Biochemist: Our starting design is a 67-residue minibinder against a bacterial glycine cleavage system H protein.

The target sequence is MAEYRDDRYYVESHEWILTDGDTATVGISDFAQEELGDIVYVEADSVGESLEKGEIFGSVESVKVASDLFMPIDGEVLEFNEVLEEEPELINEDAYAAWIIKIKVSDPSQIDDLLDAEKYQEIAE

The binder starts as PERILELFRRNARFIKEGSPEELEDLVFYLRREYGLSEDEFDLLVDVFFRVHREHQRVMRRRRLRAQ

Folding the sequences together gives this model.
């Protein structure tokens, strides 16, 4: 069974966002990593860009499939988690510890439109 | 699937940094060396070239930003 964390918010495309002041980290859910299978490459070549909700910020590649990664809210991409260049499988090990990007949050009220863990679980399962 | 993951990991640097021609030679060598089924070979080719293309795209963009 996939794990769902109550400390963060989710979107239908399976990204999670965890805020910390005026910044936030973004990753993919445990459900998403189970569906993708073994992850072999992750990129977010969007560092320095300001992106809107729903725009692509990067991609993840598994042995089976590639998937785009979508912004859960508007923000400026501050960092890519560079450990994932060498160890992309960390996402399979703990999708909630393996954040992919850190962003500067433009409009914190956008969080109000996102899914909590209970609502996200209904969509995923 | 486990075999393809292991072959990918053993060759990860070459997959990312080799030429397309070198990568083609590698996948046919691995097909022969490991006796890959048609389905296994199709998966190998897909993941190897898909990751190669994405990495080259990322590196090209990084080089342009560095100028």
């Amino acid at each position: 069974m996939a794990e769902y964390r109550d400390d963060r918010y989710y979107v239908e495309s399976h990204e999670w966002i965890l805020t910390d002041g005026d910044t936030a980290t973004v990753g993919i859910s445990d459900f998403a990593q189970e569906e993708l299978g073994d992850i072999v490459y992750v990129e977010a070549d969007s560092v320095g860009e300001s992106l809107e909700k729903g725009e692509i910020f990067g991609s993840v590649e598994s042995v089976k499939v590639a998937s785009d990664l979508f912004m859960p809210i508007d923000g400026e991409v501050l960092e890519f988690n560079e450990v994932l260049e060498e160890e992309p499988e960390l996402i399979n090990e703990d999708a909630y510890a393996a954040w992919i990007i850190k962003i500067k949050v433009s409009d914190p009220s956008q969080i109000d439109d996102l899914l909590d863990a209970e609502k996200y679980q209904e969509i995923a399962e | 699937p486990e075999r393809i993951l292991e072959l990918f990991r053993r060759n990860a640097r070459f997959i990312k940094e080799g030429s397309p021609e070198e990568l083609e030679d590698l996948v046919f060598y691995l097909r022969r060396e490991y006796g890959l089924s048609e389905d296994e070979f199709d998966l190998l080719v897909d993941v190897f070239f898909r990751v190669h293309r994405e990495h080259q795209r990322v590196m090209r963009r990084r080089r342009l930003r560095a100028q």

How does it sit on the target?

Structural biologist: The structures, and every verdict on whether binding improves, declines or holds, are computed rather than measured. Most contacts come from the binder's third helix. Its Leu43 and Val47 rest on target Val63, Arg50 pairs with target Glu61, and Val51, Glu54 and His55 gather around target Tyr41. Farther along, Val58 and several arginines face the target's acidic Glu43, Asp45 and Glu85. From the first helix, Leu5 meets target Asp38 and Val63, Phe8 meets target Val40, and Lys16 meets target Tyr41.

Biochemist: Taking that as the working design, what happens on changing binder arginine 61 to glycine?

Structural biologist: Arg61, in the third helix, lies against target Asp45 and forms a salt bridge with it. The replacement is predicted to be neutral, so it is not kept. Glycine makes no lasting contact, which suggests this bridge is dispensable, perhaps because neighbouring arginines face the same acidic patch.

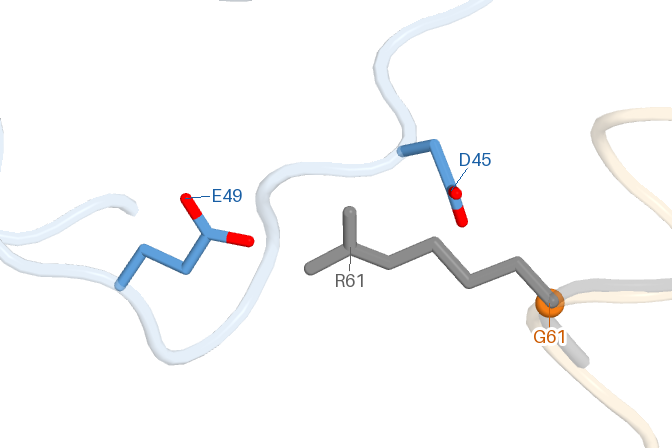
Binder arginine 61 (gray) to glycine (orange), with target Asp45 and Glu49 in blue. The close-ups each come from a single predicted structure, whose polar contacts are dashed; some don't hold up in repeat predictions, and the text doesn't count them.

Biochemist: What about leucine 43 to arginine?

Structural biologist: Binder Leu43, earlier in that helix, touches Val63 in a target loop. Predicted binding is essentially unchanged, and leucine stays. Arginine also rests on Val63, probably using the hydrocarbon part of its flexible side chain.

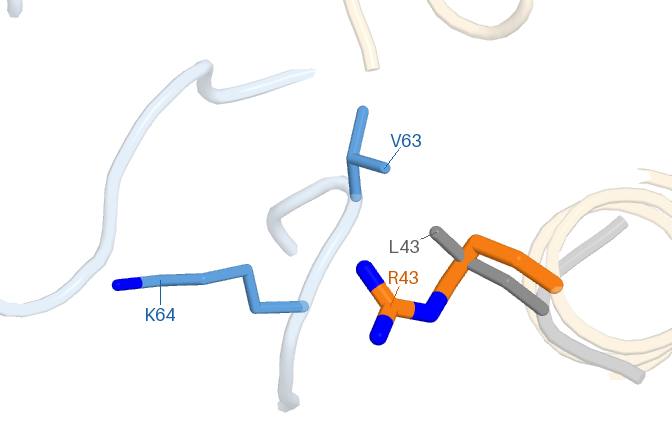
Binder leucine 43 to arginine, beside target Val63 and Lys64.

Biochemist: And valine 51 to tryptophan?

Structural biologist: Binder Val51 sits mid-helix against Tyr41 on a target strand. This design is expected to be a far weaker binder and is dropped. It cannot be placed reliably on the target, so its contacts are unknown. A large indole ring probably does not fit the space that valine occupies.

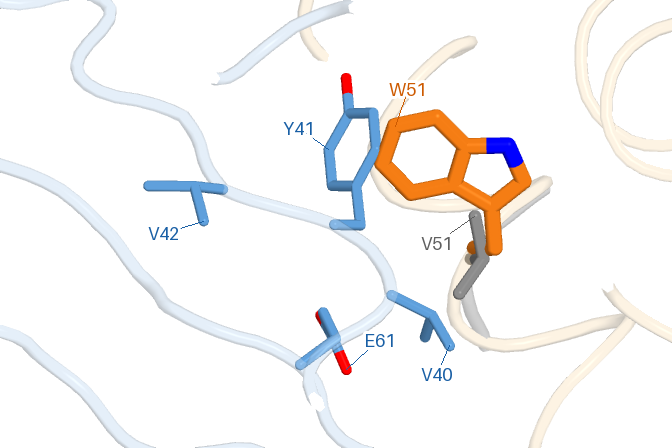
Binder valine 51 to tryptophan, overlaid on the working design's pose, with target Val40, Tyr41, Val42 and Glu61.

Biochemist: How does arginine 50 to lysine fare?

Structural biologist: Binder Arg50 lies along target Glu61, forms a salt bridge with it, and hydrogen bonds to the backbone of target Ser62 and Val63. Lysine is predicted to be deleterious, so arginine remains. No dependable binding geometry emerges. My inference is that charge alone is insufficient: arginine's flat guanidinium group can donate hydrogen bonds across a wider span than lysine's amine.

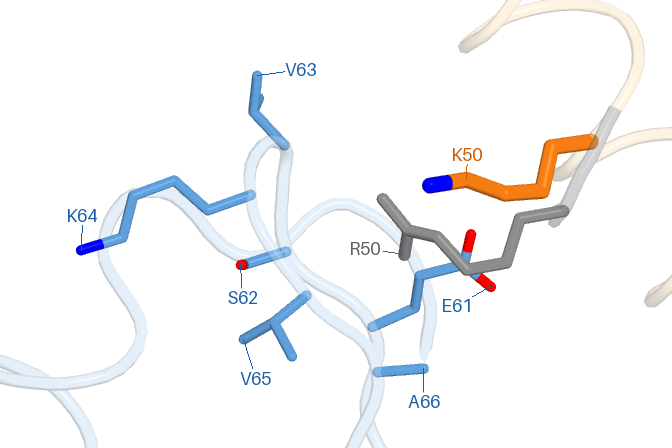
Binder arginine 50 to lysine, with the target stretch from Glu61 to Ala66.

Biochemist: What does arginine 65 to asparagine do?

Structural biologist: Arg65, near the binder's C terminus, forms a salt bridge with target Asp45. The design is expected to bind about as well as before and is not adopted. Asparagine has no stable partner on the target, so this peripheral ion pair seems to contribute little.

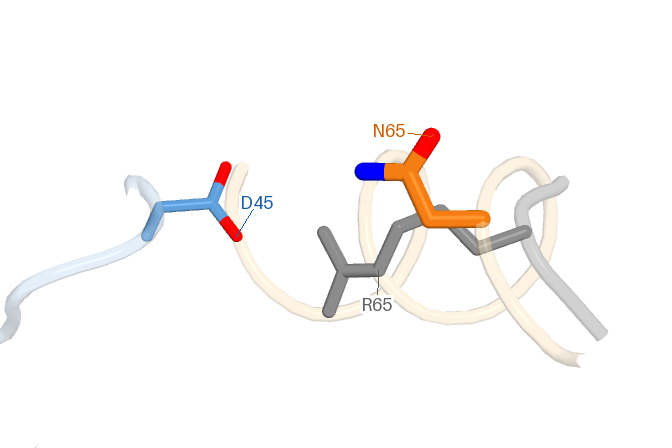
Binder arginine 65 to asparagine, with target Asp45.

Biochemist: And leucine 43 to tyrosine?

Structural biologist: Again this is the binder leucine resting on target Val63. Tyrosine is predicted to be strongly deleterious and is discarded. The binder's placement becomes uncertain. Since arginine is tolerated, length alone is an unlikely cause; a rigid aromatic ring may be unable to bend away as a flexible chain can.

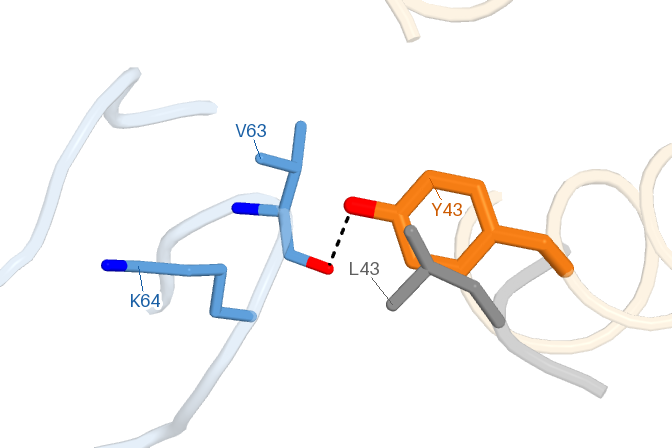
Binder leucine 43 to tyrosine, beside target Val63 and Lys64.

Biochemist: What about leucine 64 to glutamate?

Structural biologist: Leu64 is near the end of the binder's third helix and has no persistent target contact. The result is expected to be a stronger binder, and it becomes the working design. Glutamate makes no persistent contact either, so the contacts do not explain the gain. It might steady the helix by pairing with nearby binder arginines.

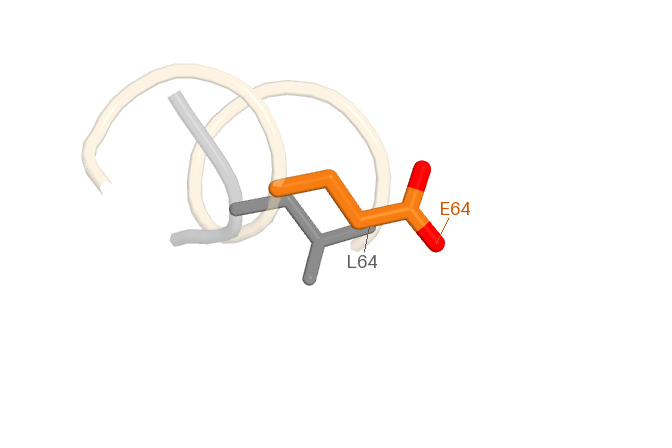
Binder leucine 64 to glutamate, with no target residue near enough to draw.

Biochemist: With Glu64 in place, what comes of arginine 50 to isoleucine?

Structural biologist: Here binder Arg50 touches target Glu61 and Val65, keeps its salt bridge, and hydrogen bonds to the target backbone at Ser62, Val63 and Val65. The prediction is a much weaker binder, so Arg50 stays. There is no trustworthy model of the complex, but a short, nonpolar side chain can supply neither the charge nor those hydrogen bonds, which likely accounts for the loss.

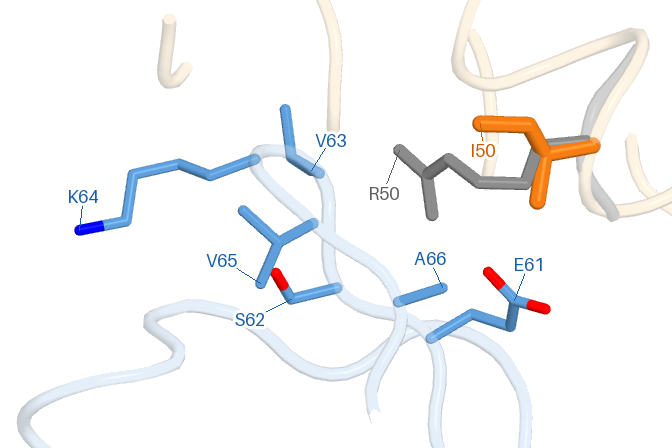
Binder arginine 50 to isoleucine, overlaid on the working design's pose, with target Glu61 through Ala66.

Biochemist: And glutamate 54 to proline?

Structural biologist: Binder Glu54 lies against target Tyr41 and Glu43 and hydrogen bonds to target Ser59, with its negative charge close to those of target Glu43 and Glu61. Proline is predicted to be highly deleterious and is rejected. The design finds no convincing position on the target. Proline lacks a backbone amide hydrogen and probably distorts the helix in the middle of the interface.

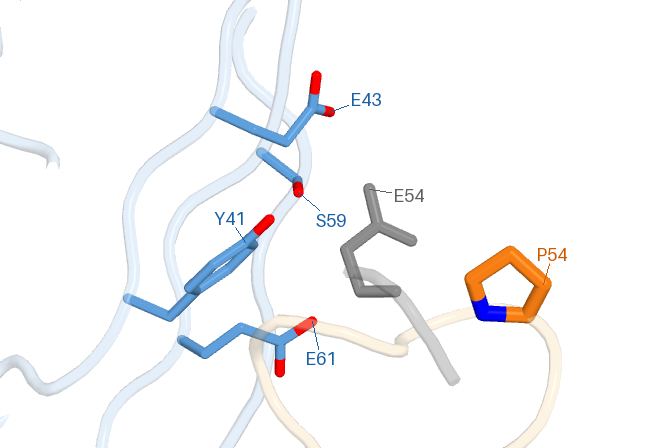
Binder glutamate 54 to proline, overlaid on the working design's pose, with target Tyr41, Glu43, Ser59 and Glu61.

Biochemist: How about glutamate 22 to glycine?

Structural biologist: Glu22 belongs to the binder's second helix and does not consistently touch the target. This replacement is predicted to be beneficial, and it joins Glu64 in the working design. Glycine does not engage the target either, so any effect is presumably indirect, and the contacts offer no explanation.

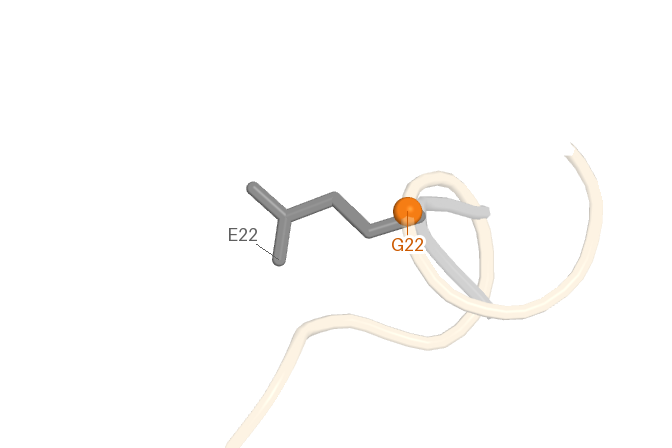
Binder glutamate 22 to glycine, with no target residue close enough to show.

Biochemist: What follows from isoleucine 4 to leucine?

Structural biologist: In the working design, Ile4 of the first helix rests on target Val63. The leucine design is expected to be a weaker binder and is set aside. Leucine only grazes Val63. Binder Leu5 also loses its contact with Val63, and binder Val51 loses one with target Glu61, which binder Glu54 now touches. Moving the side-chain branch seems to loosen the fit beyond the replaced residue.

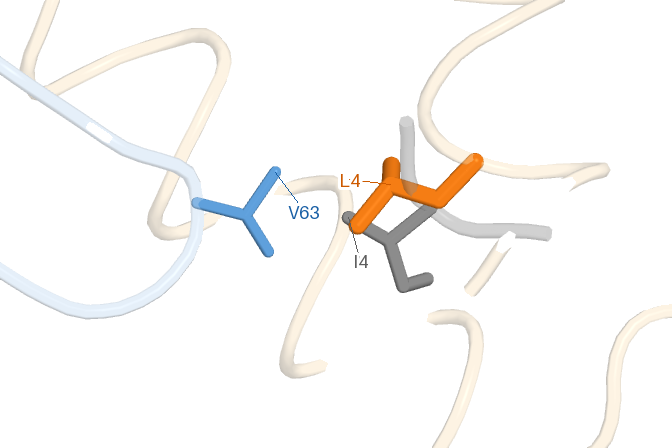
Binder isoleucine 4 to leucine, beside target Val63.

Biochemist: And aspartate 42 to glutamate?

Structural biologist: Binder Asp42 is on the third helix, without a regular target partner. The replacement is predicted to be neutral and is not carried forward. Glutamate finds no partner either, so keeping the charge while adding a methylene plausibly changes little.

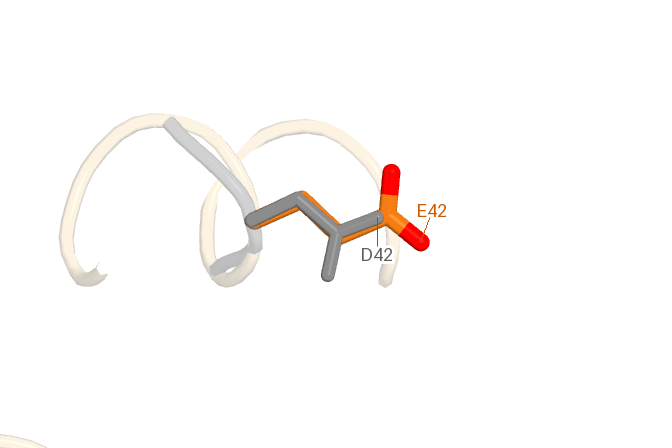
Binder aspartate 42 to glutamate, with no target residue within drawing range.

Biochemist: What about valine 58 to arginine?

Structural biologist: Binder Val58 nestles against target Glu43 and Asp45. Predicted binding falls sharply, so valine is retained. The complex is too uncertain to read contacts from. Although those neighbours are acidic, the site may be too tight for arginine, and complementary charge helps only if the side chain fits.

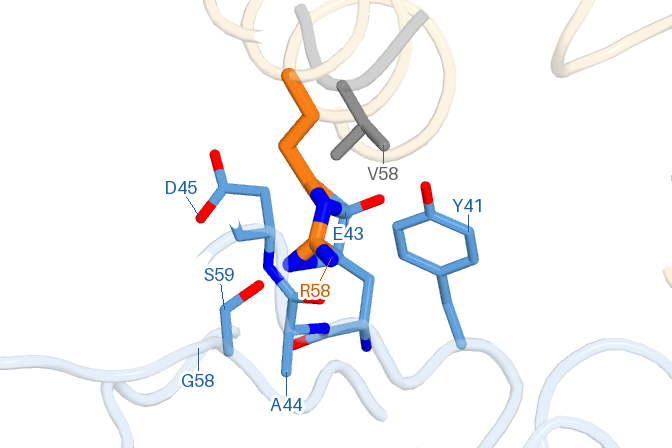
Binder valine 58 to arginine, with target residues including Tyr41, Glu43, Asp45 and Ser59.

Biochemist: How does glutamate 54 to glycine turn out?

Structural biologist: Binder Glu54 still contacts target Tyr41, Glu43 and Ser59, amid like charges. With glycine, the design is expected to be a far weaker binder and is not kept. Glycine scarcely reaches target Tyr41 and Glu61. Any relief from repulsion is probably outweighed by lost side-chain contacts and, as with proline, a less stable helix.

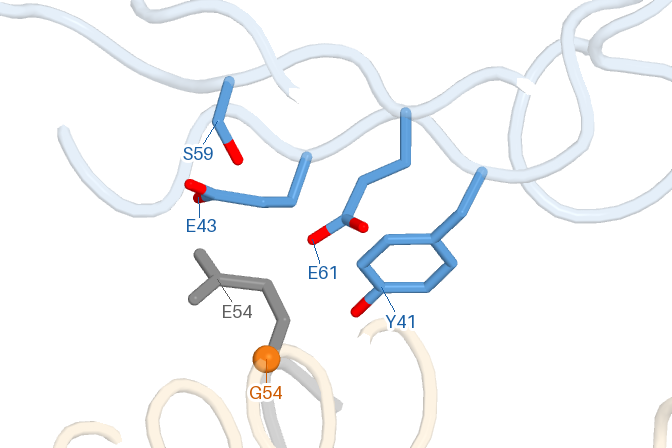
Binder glutamate 54 to glycine, with target Tyr41, Glu43, Ser59 and Glu61.

Biochemist: And aspartate 46 to glycine?

Structural biologist: Binder Asp46, also in the third helix, just brushes target Val63 and Lys64. The predicted effect is neutral, leaving the working design as it is. Glycine has no sustained target contact, and binder Arg50 loses its hydrogen bond to the backbone of target Val63. Apparently both that bond and the aspartate can be spared.

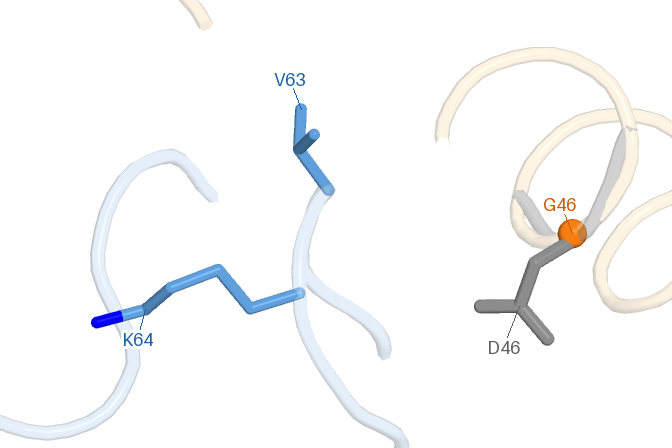
Binder aspartate 46 to glycine, near target Val63 and Lys64.

Biochemist: What happens with arginine 61 to histidine?

Structural biologist: Binder Arg61 has its salt bridge to target Asp45. Histidine is predicted to be deleterious, so arginine stays. The ring touches Asp45 without forming a bridge, and binder Arg62 loses the bridge it makes to Asp45 in the working design. Glycine is tolerated at position 61, albeit in the starting design, so the ring may be disturbing its neighbours in a way that simply removing the side chain does not.

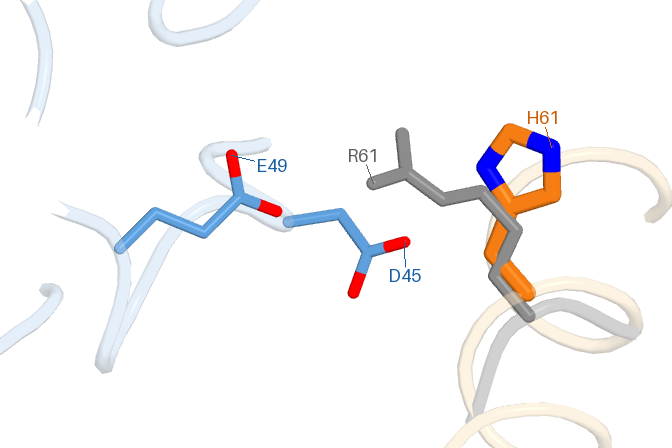
Binder arginine 61 to histidine, with target Asp45 and Glu49.

Biochemist: And arginine 50 to histidine?

Structural biologist: Binder Arg50 holds target Glu61 and the backbone of target Ser62, Val63 and Val65. This design is expected to be a much weaker binder and is dropped. Its position on the target is unresolved. Histidine is short and mostly uncharged, which may be why it, like isoleucine, costs more than the long, positive lysine.

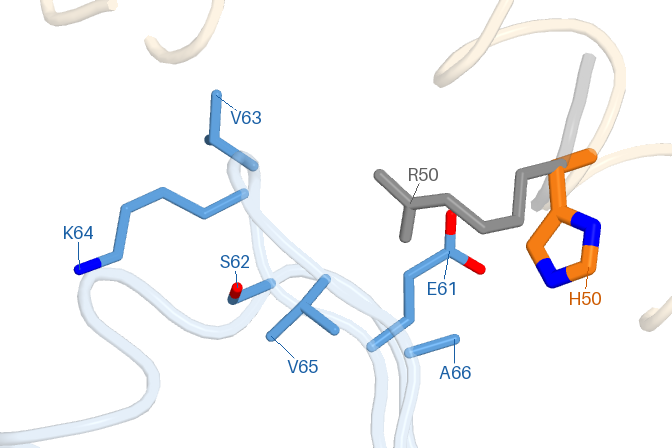
Binder arginine 50 to histidine, with target Glu61 through Ala66.

Biochemist: What about glutamate 54 to arginine?

Structural biologist: Binder Glu54 leans on target Tyr41 and Glu43, bonds to target Ser59, and sits near the charges of target Glu43 and Glu61. Arginine is predicted to be beneficial and enters the working design. It keeps the contacts with Tyr41 and Glu43, gives up the Ser59 bond, and forms salt bridges with Glu43 and Glu61. Meanwhile binder Arg61 settles against target Asp45, and binder Arg62 loses its bridge there. The likely gain comes from turning repulsion into attraction while retaining a long side chain that suits a helix.

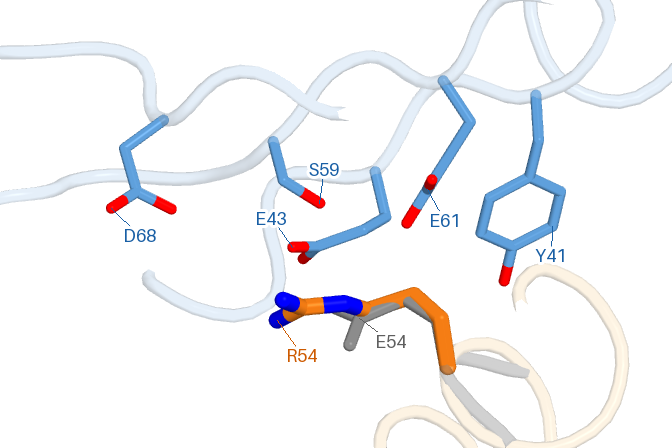
Binder glutamate 54 to arginine, with target Tyr41, Glu43, Ser59, Glu61 and Asp68.

Biochemist: On that background, what does leucine 43 to arginine do?

Structural biologist: Binder Leu43 still rests on target Val63. The replacement is again predicted to be neutral, and leucine stays. This time arginine has no lasting target contact, while binder Arg62 regains its bridge to target Asp45 and binder Arg61 no longer lies against that residue. Contact from position 43 therefore seems optional.

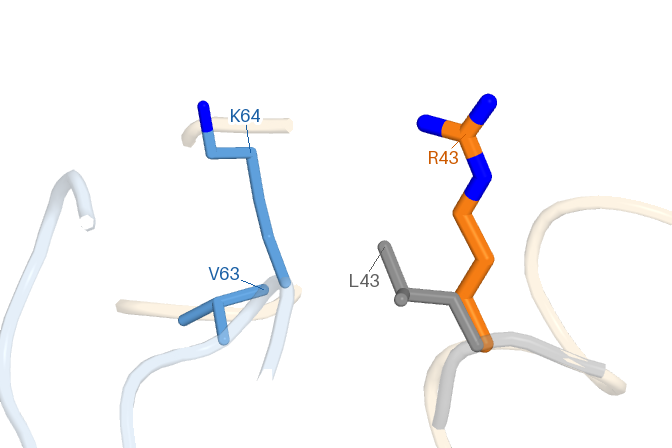
Binder leucine 43 to arginine, near target Val63 and Lys64.

Biochemist: Which design comes out best overall?

Structural biologist: The one combining leucine 64 to glutamate, glutamate 22 to glycine and glutamate 54 to arginine. It is expected to be a far stronger binder than the start, and its interface is modelled with confidence.

Its sequence is PERILELFRRNARFIKEGSPEGLEDLVFYLRREYGLSEDEFDLLVDVFFRVHRRHQRVMRRRRERAQ

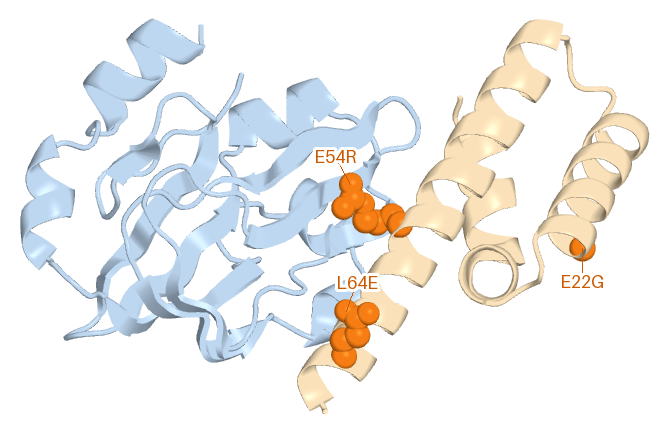
The whole final complex, with the target pale blue, the binder pale orange and the side chains that differ from the start as orange spheres.

Biochemist: So what does this target want from a binder?

Structural biologist: The predictions favor a helix that brings well-placed arginines to an acidic surface. Binder position 50 calls for arginine, to pair with target Glu61 and bond to the adjoining backbone. Position 54 does best with arginine too, reaching target Glu43 and Glu61. Compact valines suit binder positions 51 and 58, against target Tyr41 and target Glu43 and Asp45 respectively, and isoleucine is preferred to leucine at position 4, against target Val63. Binder Leu5, Phe8, Lys16, Val47, His55 and Arg62 also line the interface, though no replacement tests them.

The predictions disfavor large side chains at binder positions 51 and 58, tyrosine at 43, histidine at 61, proline or glycine at 54, and lysine, isoleucine or histidine at 50. The outer salt bridges from binder Arg61 and Arg65 appear individually expendable. Positions outside the interface also deserve attention, since binder Gly22 and Glu64 each improve predicted binding for reasons the contacts do not reveal.